Engineer: The target is a DUF433 domain-containing protein from Leptolyngbya ectocarpi, possibly a single domain of it: MTLQQLQSQLLALSVDEKAQAINLLVASLSDRWPGIKKTSGVMGGDACVRQTRIPVWLLVSLRDQGATEAYLLEDYPDLTATDLANAWLYADTHVDEIAAAIQRQAAA

The starting design is an 88-residue minibinder: SRYEGLAEARRRAKTPRERRAVDHVQNRLVLPDEVMERAIEILRRDPPDAEEIARVIEELAPDDSQARADLRRYRRFLAELDAEEAAQ

Where do they meet?

Analyst: The binder covers the target's loop residues Thr52 to Ile54, its Asp75 to Asp78 stretch, Leu62, and its tail around Gln105. All structures and binding effects here are computed, not measured.

Engineer: Binder Glu18 has no steady contact, and Asn27, in helix 2, grazes target Trp57, Leu58, Gln105 and Ala106. With Glu18Ala/Asn27Leu, would the complex be more or less stable?

Analyst: More stable, as predicted, so this becomes the working design. Leu27 packs against target Gln105 and Ala18 stays uninvolved, though binder Arg10 loses its hydrogen bond to target Ala108. Leucine's nonpolar surface may help, but neither replacement is tested alone.

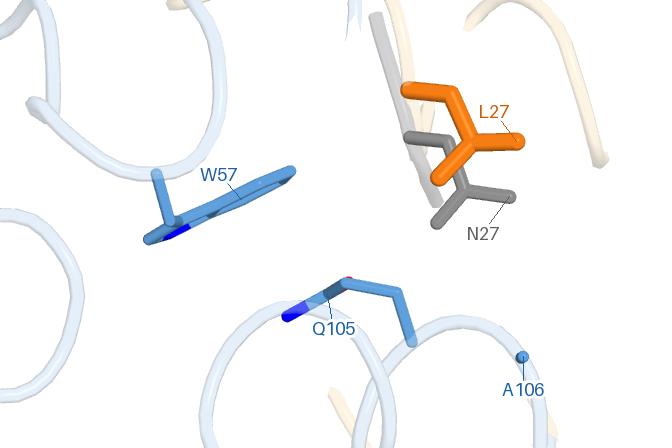
Asn27Leu near target Trp57, Gln105 and Ala106, with the old side chain gray, the new orange and target residues blue. Each close-up shows one of several predicted models, with close polar atoms joined by dashes; the text follows the consensus of the predictions, so the two can differ.

Engineer: Binder Pro32, in a loop, rests against target Arg53. What would you anticipate from Pro32Leu?

Analyst: A large predicted decline, with no reliable binding position. Proline's ring restricts the backbone, which may hold this loop in shape.

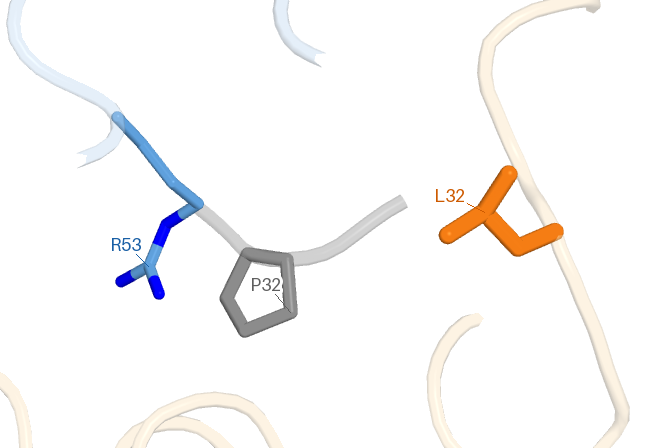
Pro32Leu overlaid on the earlier pose, beside target Arg53.

Engineer: In that loop, binder Val30 touches target Arg53 and Ile54, and its backbone hydrogen-bonds to Arg53. Tell me what Val30Leu/Pro32Glu does to affinity.

Analyst: It lowers predicted affinity sharply and leaves the docking uncertain. Glutamate could in principle pair with target Arg53, but losing proline or lengthening valine may outweigh that.

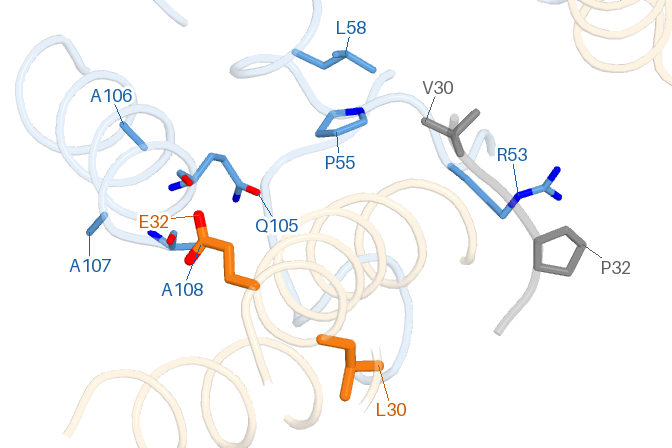
Val30Leu/Pro32Glu overlaid on the earlier pose, near target Arg53, Pro55 and Leu58.

Engineer: Binder Arg10, in helix 1, now only brushes target Ala108. Does Arg10Glu/Val30Ala/Pro32Leu, which also alters both loop contacts with target Arg53, make the binder less effective?

Analyst: Yes, far less in the model, with no dependable placement. Pro32Leu does that alone, so we learn little about the other two.

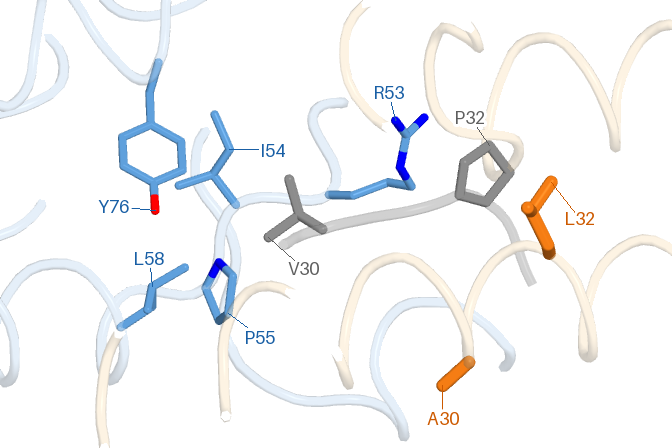
Val30Ala/Pro32Leu overlaid on the earlier pose, near target Arg53 and Ile54.

Engineer: Binder Arg2 touches target Met43, Tyr3 hydrogen-bonds to target Asp46 and Gln105, and Ala69 sits against target Pro77. Does Arg2Ile/Tyr3Ile/Ala69Val leave binding intact?

Analyst: No, predicted binding is badly impaired and the arrangement is unclear. Isoleucine lacks tyrosine's hydrogen-bonding hydroxyl, and valine may crowd the target's proline. Either could contribute.

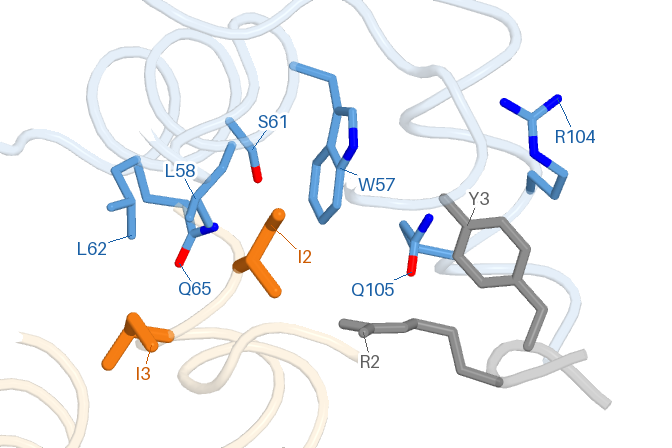
Arg2Ile/Tyr3Ile overlaid on the earlier pose, near target Trp57, Arg104 and Gln105.

Engineer: Binder Ala67, in helix 5, just reaches target Arg53. Would Ala67Trp make the complex more or less stable?

Analyst: Much less stable, by prediction, with no convincing docking. Tryptophan can stack on arginine, but there may be no room for it here.

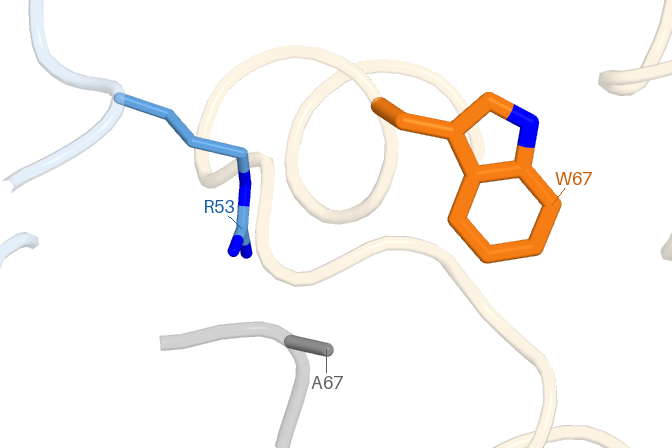
Ala67Trp overlaid on the earlier pose, beside target Arg53.

Engineer: Binder Ser65 hydrogen-bonds to target Asp78, and Gln66 skims target Arg53, Ile54 and Asp78. Tyr3 still bonds to target Asp46 and Gln105. What do you expect from Tyr3His/Ser65Asn/Gln66Lys?

Analyst: A steep computed decline, and the binder finds no clear seat. Histidine may fall short of tyrosine's partners, and lysine brings positive charge near target Arg53, but the effects can't be separated.

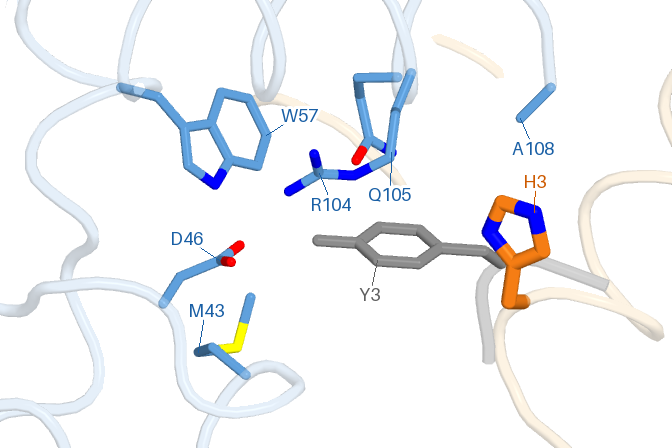
Tyr3His near target Met43, Asp46 and Gln105.

Engineer: Binder Arg28, in helix 2, lies against target Leu62 and makes a backbone hydrogen bond to target Tyr76. What does Arg2Tyr/Arg28Val/Gln66Tyr do to affinity, given that it also alters the contact with target Met43 and the light one around Ile54?

Analyst: It greatly lowers modelled affinity, leaving no trustworthy pose. Valine may be too short to reach target Leu62, or a rigid ring may fit poorly at binder position 66.

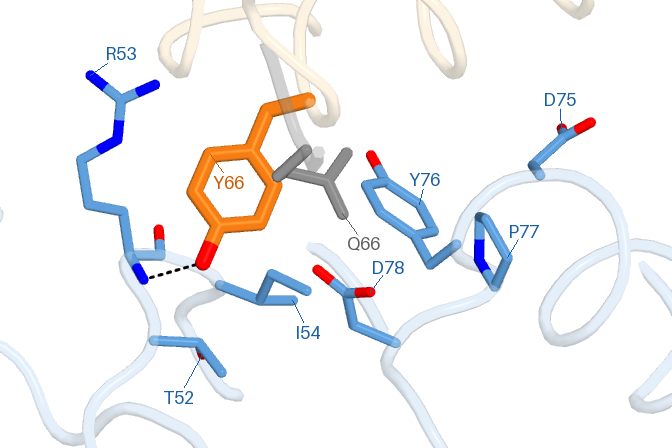
Gln66Tyr among target Thr52, Arg53, Ile54 and Asp78.

Engineer: Take Gln66Met alone, replacing that light touch on target Arg53, Ile54 and Asp78. Is the binder less effective?

Analyst: No, it is predicted to be far more effective, and becomes the working design. Met66 nestles against target Thr52, Arg53, Ile54 and Asp78, with a backbone hydrogen bond to Asp78. Binder Gln26 also gains packing against target Gln105. A flexible, nonpolar chain probably fills this spot without the cost of burying a polar amide.

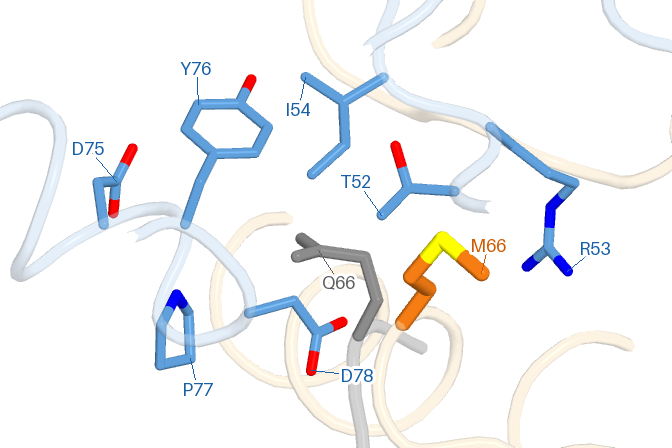
Gln66Met among target Thr52, Arg53, Ile54 and Asp78.

Engineer: Binder Arg28 and Ala69 still lean on target Leu62 and Pro77, respectively. Does binding survive Arg28Trp/Ala69Val?

Analyst: No, the prediction is much worse, with no credible binding mode. Both add bulk at existing contacts, so crowding is plausible, but either could be responsible.

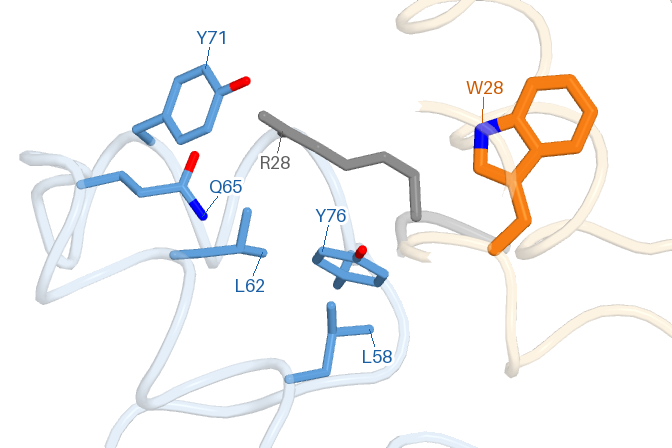
Arg28Trp near target Leu58, Leu62 and Tyr76.

Engineer: Ser65 supplies a hydrogen bond from binder helix 5 to target Asp78. Is the complex more or less stable with Ser65Pro?

Analyst: Far less stable in the model. Pro65 makes no lasting contact, and neighbouring Met66 loses its backbone bond to target Asp78. Proline has neither a hydroxyl nor a backbone NH to donate, which probably unsettles both attachments.

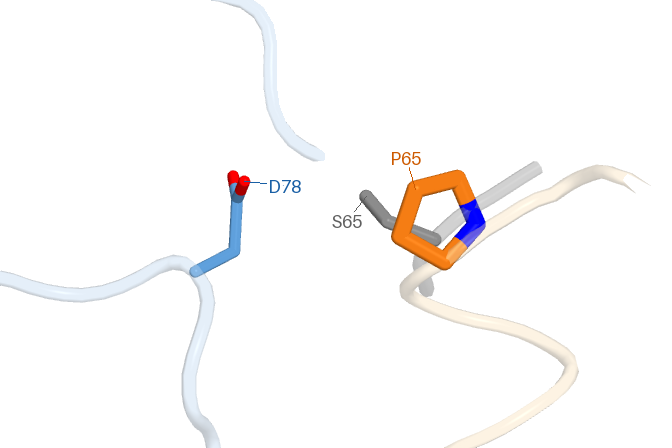
Ser65Pro beside target Asp78.

Engineer: Back to binder Pro32, against target Arg53. What would you anticipate from Pro32Trp?

Analyst: A large predicted decline. The binder docks differently, with Trp32 against target Val15, Lys18, Ala19 and Ile22. As with leucine, giving up proline seems to destabilize the original arrangement, and the new contacts don't compensate.

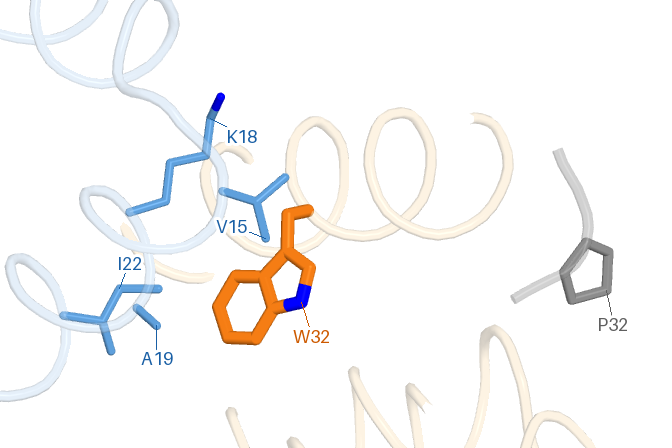
Pro32Trp with the old binder overlaid on the new pose, near target Val15, Lys18, Ala19 and Ile22.

Engineer: Binder Arg73, in helix 5, lies along target Asp75 and Tyr76 and hydrogen-bonds to the Asp75 backbone. Ser65 bonds to target Asp78. What does Ser65Met/Arg73His do to affinity?

Analyst: Predicted affinity falls heavily, and the placement is unresolved. Methionine can't replace serine's hydroxyl, while histidine is shorter than arginine and usually neutral, so both holds on this acidic stretch may weaken.

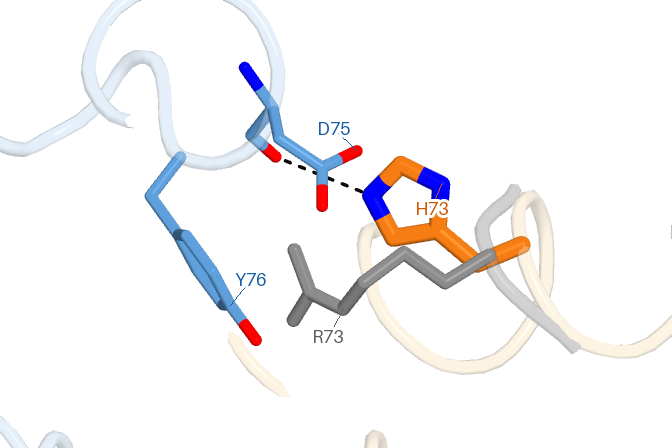
Arg73His beside target Asp75 and Tyr76.

Engineer: Binder Arg2 and Arg28 touch target Met43 and Leu62, respectively, while Asp70 has no steady partner. Does Arg2Gln/Arg28Ala/Asp70Gln make the binder less effective?

Analyst: Yes, far less by computation, with no well-defined complex. Shortening both arginines may remove useful packing, though no single replacement is isolated.

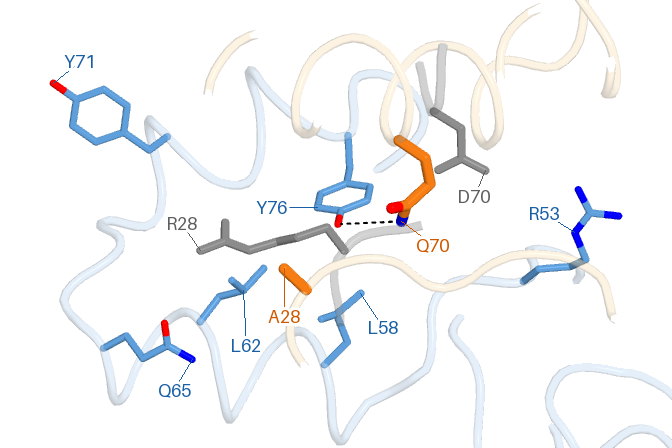
Arg28Ala/Asp70Gln near target Arg53, Leu62 and Tyr76.

Engineer: Binder Gln26, in helix 2, packs against target Gln105 and hydrogen-bonds to it, including its backbone. Ala39 and Arg44, in helix 3, make no steady contact. Does Gln26Arg/Ala39Ile/Arg44Glu leave binding intact?

Analyst: Yes, and predicted binding improves, making this the working design. Arg26 keeps the packing and the bond to the target's backbone, while Ile39 and Glu44 stay off the interface. Target Met43 gains packing from binder Val30 and a hydrogen bond to its backbone from binder Tyr3. A subtle repositioning may help, but the contacts don't show which replacement causes it.

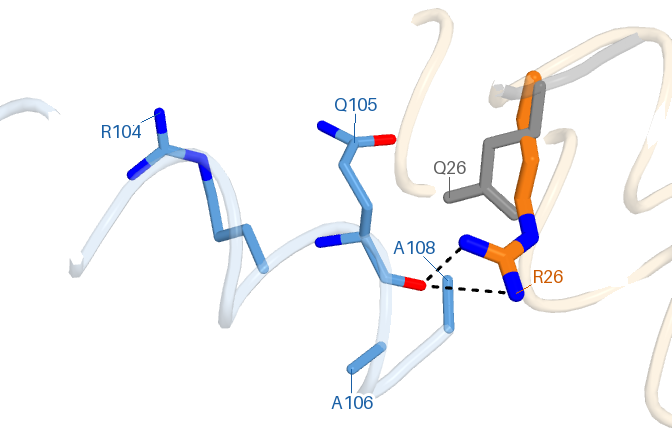
Gln26Arg near target Arg104, Gln105 and Ala108.

Engineer: Binder Arg26 holds target Gln105, Arg28 meets target Leu62 and Tyr76, and Met66 sits by target Thr52 to Ile54 and Asp78. Would Arg26Phe/Arg28Val/Met66Lys make the complex more or less stable?

Analyst: Much less stable, according to the prediction, with no reliable docking. Phenylalanine's ring can't make arginine's hydrogen bond, valine has less reach, and lysine puts charge where methionine packs. All three may contribute.

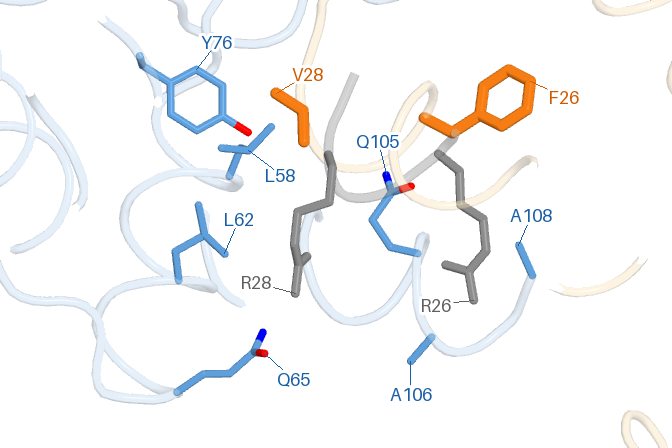
Arg26Phe/Arg28Val overlaid on the earlier pose, near target Leu62, Tyr76 and Gln105.

Engineer: Which design comes out best overall?

Analyst: The one carrying Glu18Ala/Gln26Arg/Asn27Leu/Ala39Ile/Arg44Glu/Gln66Met, predicted to bind far better than the start, with a confidently modelled interface: SRYEGLAEARRRAKTPRARRAVDHVRLRLVLPDEVMERIIEILERDPPDAEEIARVIEELAPDDSMARADLRRYRRFLAELDAEEAAQ

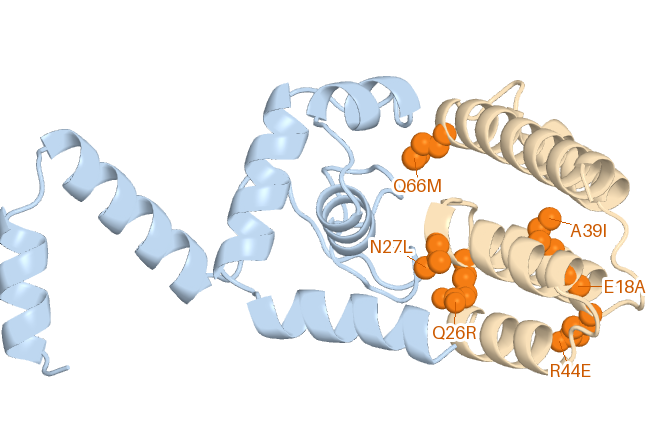
The whole final complex, target pale blue and binder pale orange, with side chains that differ from the start as orange spheres.

Engineer: What does this target want from a binder?

Analyst: Around target Arg53, the predictions favor flexible, nonpolar Met66, rigid Pro32 and a small residue at binder position 67, each supported by single replacements. Binder Val30 adds packing and a backbone bond there, and Asp64 a salt bridge. The target's acidic stretch appears to suit hydrogen-bond donors and positive charge: binder Ser65 for Asp78, and Arg73 and Arg76 for Asp75.

With less certainty, they favor binder Tyr3, Arg26 and Leu27 around target Gln105, long Arg2 and Arg28 against target Met43 and Leu62, and small Ala69 against target Pro77. They argue against replacing binder Pro32, or placing proline at 65 or tryptophan at 67. Lysine or tyrosine at 66 and valine at 69 also look unfavorable, though they appear only in combinations.